The target was the bacterial small ribosomal subunit protein bS16.

Target sequence: MIRIRLRRTGKKGYPLYRVVVANSPDRRDGRFIETLGSYDPHQDPPRVTINADRAREWLSKGAQPSEAAEKILVRAGVLERKPPVVKKKAARPAASTDSAE

Starting antibody Fv, numbered sequentially along each chain: VH: QVQLVQSGAEVKKPGSSVKVSCKASGGDFDFQLYSWVRQAPGQGLEWMGGILDIFGMENYAQKFQGRVTITADESTSTAYMELSSLRSEDTAVYYCARTTSETVGGFIVIDNGLRIWGQGTTVTVSS VL: QSALTQPASVSASPGQSITISCTGTSSDIGKKSSVSWYQQHPGKAPKLLIFDDSKRPSGVSHRFSGSKSGNTASLTISGLQAEDEADYYCASYTGPGEHVFGTGTKVTVL

The two are predicted to dock like this:
Amino acid sequence: MIRIRLRRTGKKGYPLYRVVVANSPDRRDGRFIETLGSYDPHQDPPRVTINADRAREWLSKGAQPSEAAEKILVRAGVLERKPPVVKKKAARPAASTDSAE
Amino acid sequence: QVQLVQSGAEVKKPGSSVKVSCKASGGDFDFQLYSWVRQAPGQGLEWMGGILDIFGMENYAQKFQGRVTITADESTSTAYMELSSLRSEDTAVYYCARTTSETVGGFIVIDNGLRIWGQGTTVTVSS
Amino acid sequence: QSALTQPASVSASPGQSITISCTGTSSDIGKKSSVSWYQQHPGKAPKLLIFDDSKRPSGVSHRFSGSKSGNTASLTISGLQAEDEADYYCASYTGPGEHVFGTGTKVTVL
């Protein structure tokens, strides 16, 4: 299964954070298919970068983002999140708008 | 308007632990750096540590390494600081404070300024 | 590692300008670490006045300005007013989520 997830990398005393594409979350050798983005807390100002075109391509191939990766992709404008749809069992009456689930 | 509301004052005995909560209302919880800063009576501000939960990033001042644990719970929008092995010199007001972030030109920018502060939590350590 | 050095106190009359220095080392301020400034009235939480060396948050008076050169940052308060009487702290971002605060400066309005 292809996943998009966060990974901490970098050198001793200089950590870096990355958004990566991986075939399995349990690969012990730490290999990843591709890096989609990064966070370097030592930059001024600190910022998160995302390669939107590559992320969209992997998503189109069925890559599954983790919850954290999804939040980054939505915040960066790669994914669009629809308002919650009210469901019969877990939803408010039809006259209301969206609800949290 | 974002607010940070901290748990109430505590009186503790030496050798015990204290856990202070910091609940955020409004705003985006998981893209903010939450810092803990204390102020002993008549003293200046002292940074203890901070957390950025989305990346699992947490850092502690060397002075508190091993005694302080900072955590966050996104589901309740609450950050926590636990200080163990309390001593009388740990008597202070404990503040939580956080940054802001915004999306600019395809970047999520996290400012380093502590823009929003909680009201403070007085912890008194006495025998 | 040490706190950033600030003068213990500064005083001036209403309408005057004051400058508070914040001196660090080549491993913090001199390493292009961003500097922020905080105001604290007695019994109150600190309030951010300046971030990123010289930027003001919305709602902060233009009378407050910040600058940085070498190992020293400065906060200038122009047109001093009675409500400016408070403690002032600088802070430097020295690493991932890491801050170092200054020793603090009491400003007295005469």

All structures and binding outcomes here were predicted by computation, and none was measured.

Heavy-chain E102G + F107K was a predicted loss for binding relative to the starting design. In CDR-H3, E102 had grazed the target's R75, while F107 had rested against its strand residues R47 and T49. The variant could not be placed reliably on the target. Removing an acid near one arginine and adding a positive charge near another could each have hurt, but the two effects were not separable.

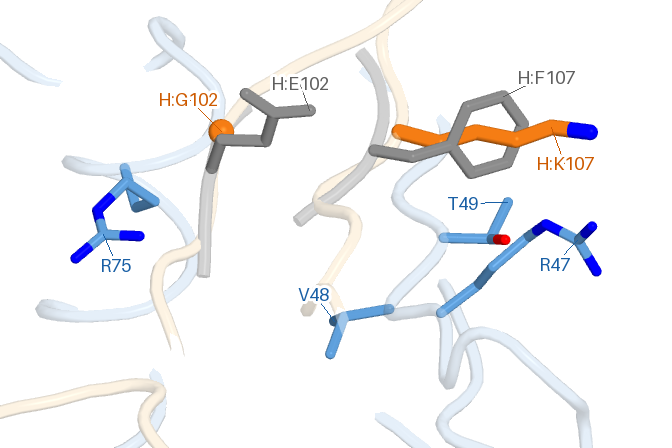
Heavy-chain E102G + F107K near the target's R47, V48, T49 and R75, with old side chains in gray, new ones in orange and target residues in blue. Dashes in these pictures mark polar contacts in a single prediction; the text follows the consensus of the predictions, so the two can differ.

Under heavy-chain M57E, predicted affinity went down. This CDR-H2 methionine had lain against the target's Y17 and P41, and with glutamate no dependable binding mode emerged. A carboxylate is costly to strip of water, and those two rings probably offered little in return.

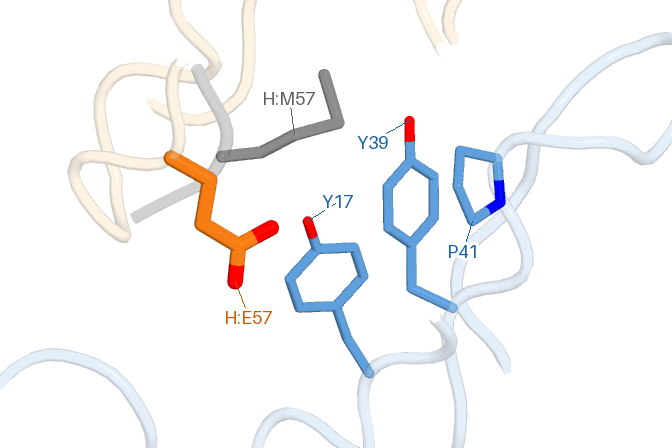
Heavy-chain M57E, laid onto the earlier design's pose, beside the target's Y17, Y39 and P41.

With heavy-chain F107I + N112H, the complex was predicted to form more readily. Both CDR-H3 positions kept their partners, I107 touching the target's R47 and T49, and H112 its P46. A backbone hydrogen bond from light-chain S34 to the target's D44 disappeared. Isoleucine suits extended backbones and a histidine ring can lie against proline, but neither mutation could be credited alone. This variant became the running best.

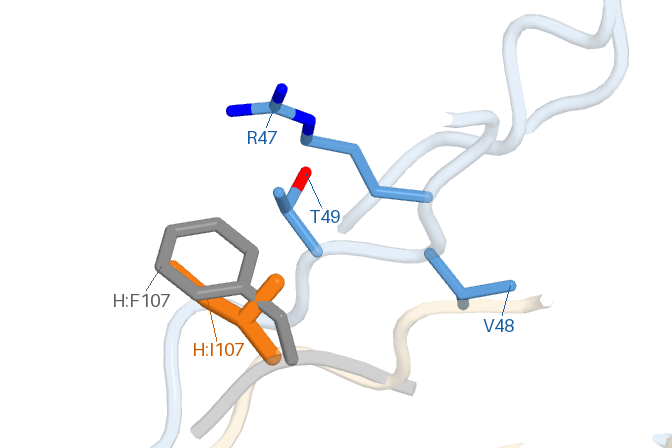
Heavy-chain F107I beside the target's R47, V48 and T49.

Heavy-chain F55W + H112Y was, by prediction, a large loss for binding. F55 in CDR-H2 had nestled among the target's L6, Y17, Y39, V48 and I72, and H112 had met its P46. With both rings enlarged, the binder's position became uncertain. Tryptophan may have overfilled the hydrophobic pocket, although the tyrosine could also have been responsible.

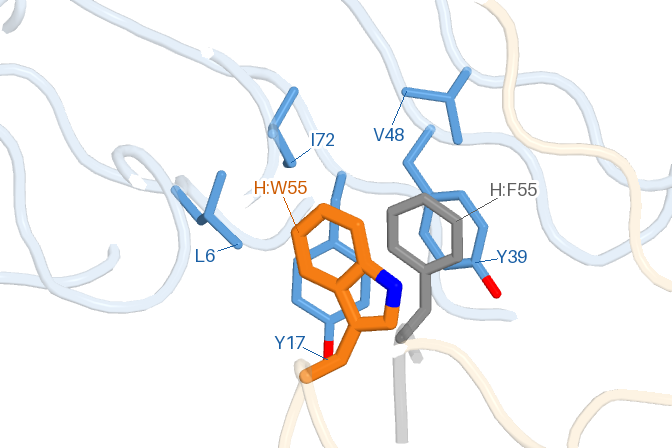
Heavy-chain F55W among the target's L6, Y17, Y39, V48 and I72.

Under heavy-chain T103V + I108L, modelled affinity fell steeply, and no trustworthy pose remained. In CDR-H3, T103 had hydrogen-bonded to both the backbone and side chain of the target's R75. I108 had pressed against the target's V48 and R75 while pairing its backbone with that of V48. Valine lacks threonine's hydroxyl and leucine branches differently from isoleucine, so either change might have loosened the loop.

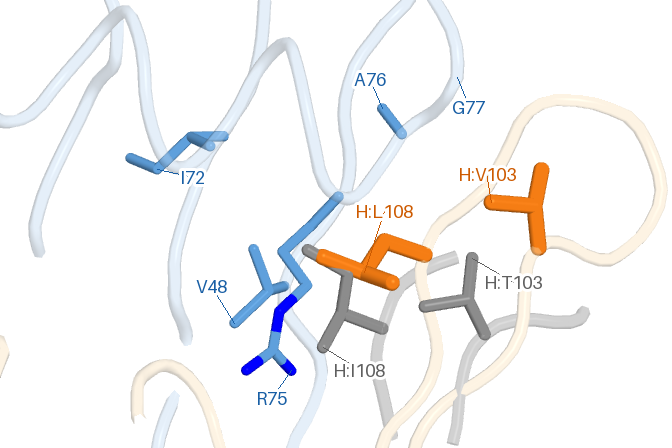
Heavy-chain T103V + I108L near the target's V48, I72, R75, A76 and G77.

Once the binder carried heavy-chain L52N + light-chain P96L, its complex was expected to form far less readily. L52 in CDR-H2 had leaned on the target's Y39, and P96 in CDR-L3 on its P41 and H42. The new contacts could not be established. One mutation put a polar amide against an aromatic surface and the other freed a constrained backbone, leaving two plausible causes.

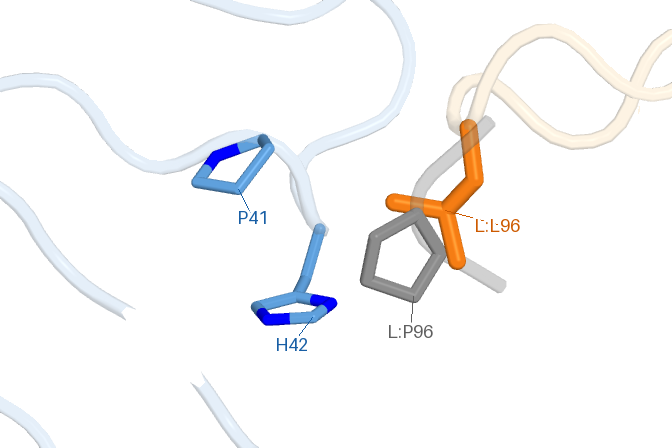
Light-chain P96L beside the target's P41 and H42.

In the predictions, heavy-chain T103K was a severe loss for binding. Threonine's hydrogen bonds to the target's R75 gave way to a complex with no well-defined arrangement. Lysine brought a long, positive side chain close to an arginine. Since both replacements tried here also removed the hydroxyl, that group seemed likely to matter.

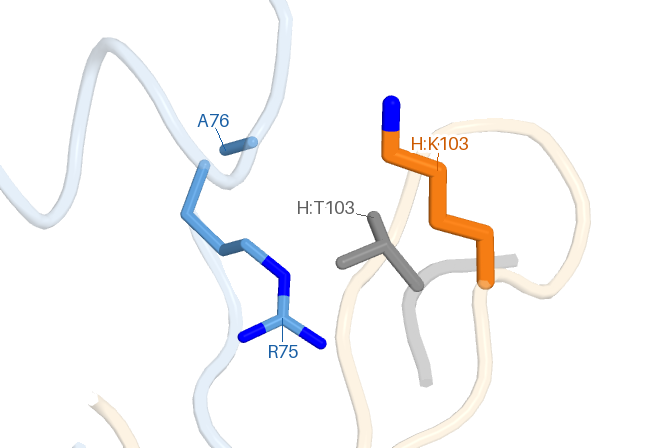
Heavy-chain T103K, laid onto the earlier design's pose, near the target's R75 and A76.

Under heavy-chain D30E + I110S, computed affinity dropped sharply. D30 in CDR-H1 had lain against the target's K71 and formed a salt bridge with it. I110 in CDR-H3 had covered the target's Y39 and made a backbone hydrogen bond with its P46. The variant's placement was unresolved. Glutamate kept the charge but lengthened its reach, while serine gave up hydrophobic bulk, and either could have contributed.

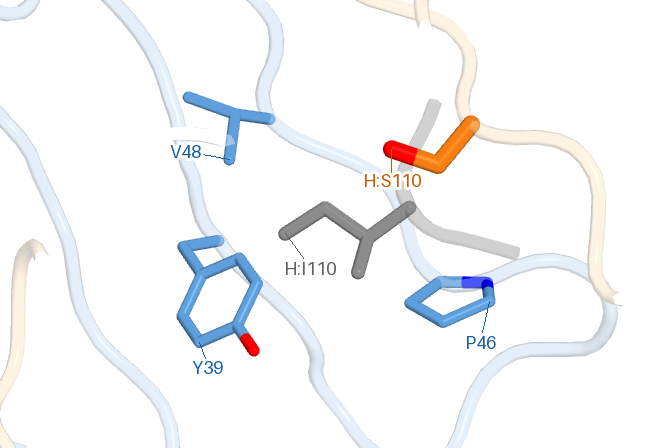
Heavy-chain I110S near the target's Y39, P46 and V48.

After heavy-chain S101A, the complex was predicted to form less readily. This CDR-H3 serine had hydrogen-bonded to the target's R75 through both backbone and side chain, and the alanine variant had no reliable pose. Alanine differs only in lacking the hydroxyl, which suggested that this small polar group helped hold the arginine.

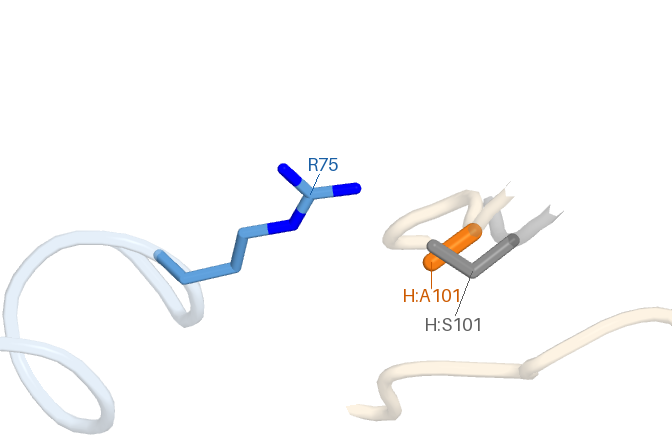
Heavy-chain S101A beside the target's R75.

Light-chain P96I was a non-event for predicted binding. Where proline had touched the target's P41 and H42, isoleucine touched its P15 and P41. Meanwhile, light-chain Y93 lost its hydrogen bond to the backbone of the target's P41 and its contact with P46. These changes may have offset one another, and proline stayed in the running best. Its ring was apparently not essential.

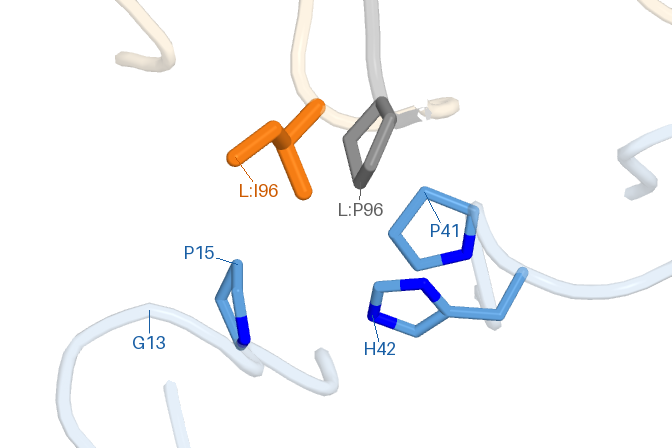
Light-chain P96I near the target's G13, P15, P41 and H42.

Under light-chain K32Y + S33R, expected affinity went down markedly. Both original CDR-L1 residues had only brushed the target's D44, and the variant could not be positioned with confidence. Arginine near aspartate might seem attractive, but the pair also removed a lysine and added considerable bulk. The faint original contacts did not explain so large an effect.

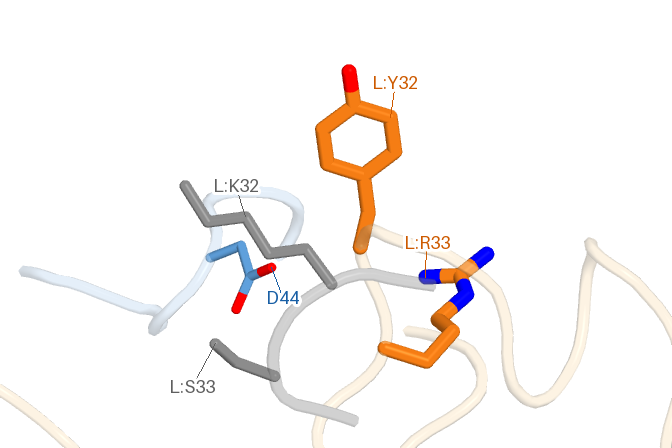
Light-chain K32Y + S33R, laid onto the earlier design's pose, near the target's D44.

With heavy-chain I108L alone, the complex was computed to form much less readily. Isoleucine had fitted against the target's V48 and R75 beside a backbone hydrogen bond to V48, whereas leucine yielded no credible arrangement. This mutation was therefore enough to cause a large loss without T103V. Hydrophobicity being nearly unchanged, shape was the likely reason: isoleucine branches next to the backbone and favors the extended form used in strand pairing.

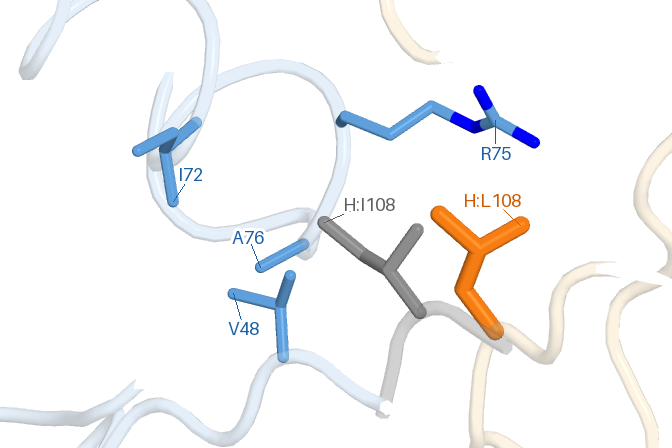
Heavy-chain I108L, laid onto the earlier design's pose, near the target's V48, I72, R75 and A76.

As modelled, heavy-chain D53R was a large gain for binding. Neither aspartate nor arginine at this CDR-H2 position touched the target consistently, and heavy-chain D30 stopped packing against the target's K71. The contacts did not account for the gain. Reversing the charge may have influenced the loop carrying heavy-chain I54 and F55, though that was conjecture. R53 joined I107 and H112 in the running best.

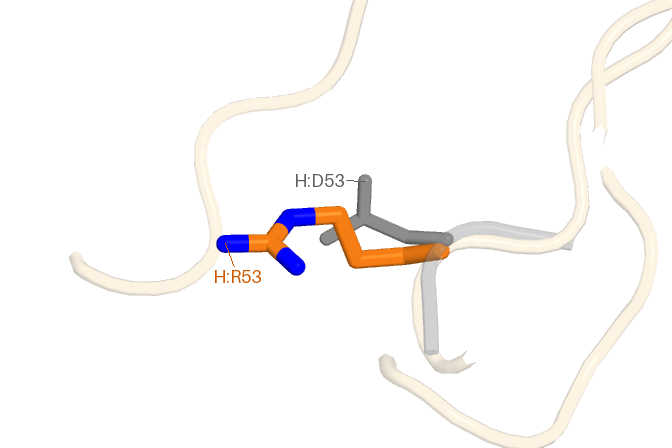
Heavy-chain D53R, with no target residue close enough to be drawn.

Under heavy-chain E102G alone, predicted affinity fell a long way. Glutamate and glycine alike barely reached the target's R75, so direct contact offered little explanation. Glycine may have made CDR-H3 too flexible, or the acid may have attracted the arginine from a distance.

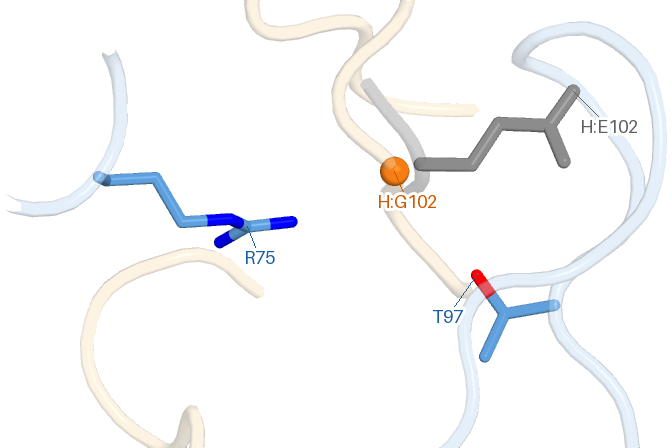
Heavy-chain E102G, with the old binder laid onto the new pose, near the target's R75 and T97.

When the binder underwent heavy-chain G113T, its complex was expected to form more readily. This CDR-H3 position had no lasting target contact before or after, and light-chain Y93 lost its contact with the target's P46. The interface thus gave no clear reason for the gain, though threonine may have steadied the loop by restricting its backbone. The mutation was carried forward into the running best.

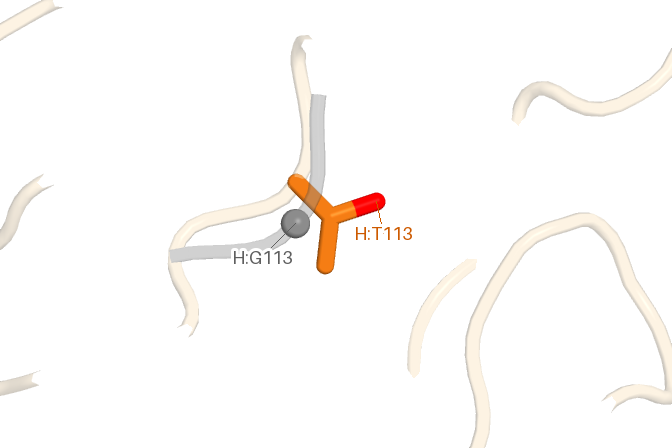
Heavy-chain G113T, with no target residue close enough to be drawn.

Light-chain P96Q amounted to neither gain nor loss for predicted binding. Glutamine kept proline's contacts with the target's P41 and H42 and reached its P15. It also hydrogen-bonded to the target's H42 and to the backbones of G13 and P41. The new bonds may merely have replaced bonds to water, a reminder that added contacts need not add affinity. The running best retained proline.

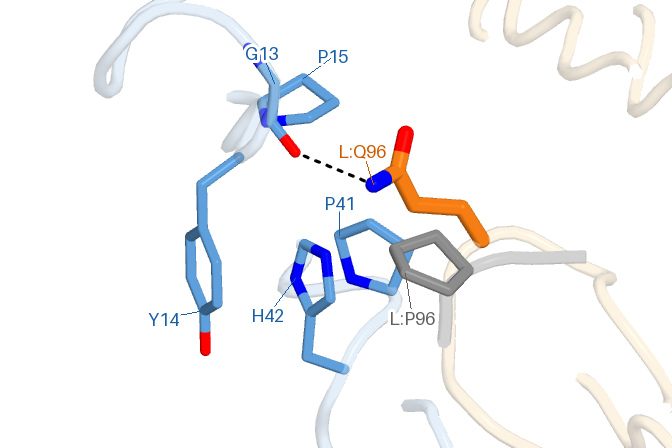
Light-chain P96Q near the target's G13, Y14, P15, P41 and H42.

Under heavy-chain I107K, computed affinity declined. Isoleucine had touched the target's R47 and T49, but lysine kept only T49, and a new contact between heavy-chain I108 and the target's I72 did not compensate. Repulsion from R47 was a reasonable inference, consistent with the earlier loss when F107K accompanied E102G.

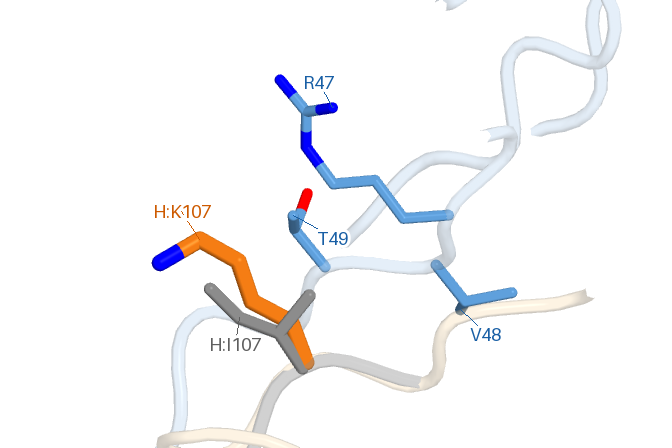
Heavy-chain I107K beside the target's R47, V48 and T49.

Given heavy-chain T99P, the complex was predicted to form far less readily. Neither residue at this position near the base of CDR-H3 made steady target contact, yet the binder shifted. Heavy-chain T103 lost its hydrogen bonds to the target's R75, and heavy-chain E74, in the framework, no longer sat near the like-charged E67 of the target. Proline restricts the backbone and lacks an amide hydrogen, so it probably distorted the loop.

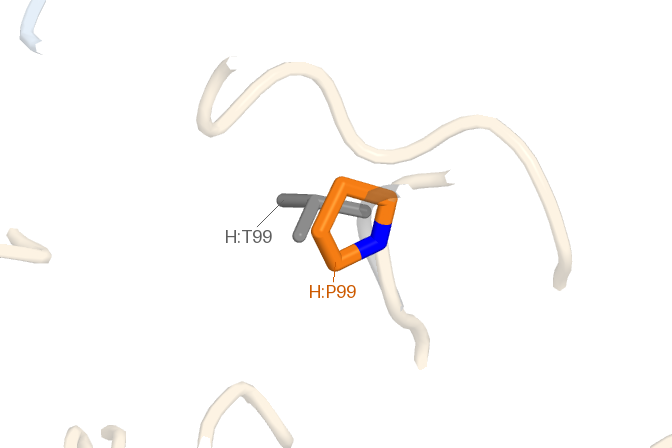
Heavy-chain T99P, with the old binder laid onto the new pose and no target residue close enough to be drawn.

The best design overall carried heavy-chain D53R + F107I + N112H + G113T. It was predicted to bind far better than the starting design, with a confidently modelled interface.

Final sequence: VH: QVQLVQSGAEVKKPGSSVKVSCKASGGDFDFQLYSWVRQAPGQGLEWMGGILRIFGMENYAQKFQGRVTITADESTSTAYMELSSLRSEDTAVYYCARTTSETVGGIIVIDHTLRIWGQGTTVTVSS VL: QSALTQPASVSASPGQSITISCTGTSSDIGKKSSVSWYQQHPGKAPKLLIFDDSKRPSGVSHRFSGSKSGNTASLTISGLQAEDEADYYCASYTGPGEHVFGTGTKVTVL

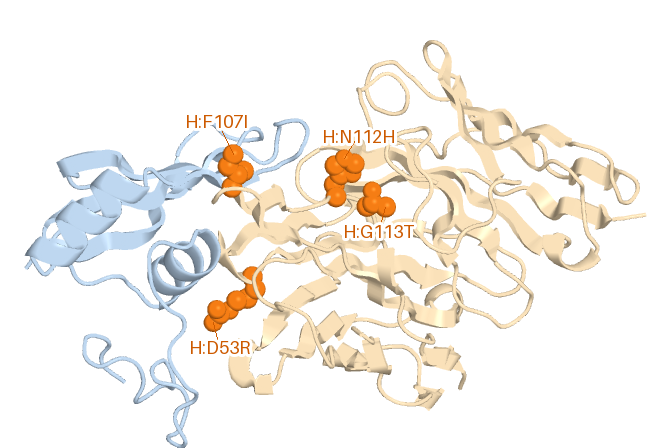
The whole final complex, with the target in pale blue, the binder in pale orange and side chains that differ from the start as orange spheres.

The predictions favored a binder that covered the target's hydrophobic face with well-fitted nonpolar side chains. Heavy-chain F55 occupied the pocket formed by the target's L6, Y17, Y39, V48 and I72, supported by heavy-chain F31, L52, I54 and M57. Along the target's P46 to T49, CDR-H3 supplied backbone pairing and packing through heavy-chain I107, I108 and I110, with H112 against the target's P46. Isoleucine was strongly preferred to leucine at position 108.

The target's basic helix residues were met by acids and hydroxyls: heavy-chain D30 and E74 for K71, and heavy-chain D28, S101 and T103 for R75. Away from steady contact, the predictions favored heavy-chain E102, R53 and T113, even though R53 ended up near the target's like-charged K71. Light-chain position 96 tolerated proline, isoleucine or glutamine.

The changes to avoid, on these predictions, were an acid at heavy-chain 57, lysine at 103 or 107, loss of the hydroxyl at 101, glycine at 102 and proline at 99. Enlarging heavy-chain F55, making L52 or I110 polar and adding bulk to CDR-L1 also called for caution, although each had lost only alongside another mutation.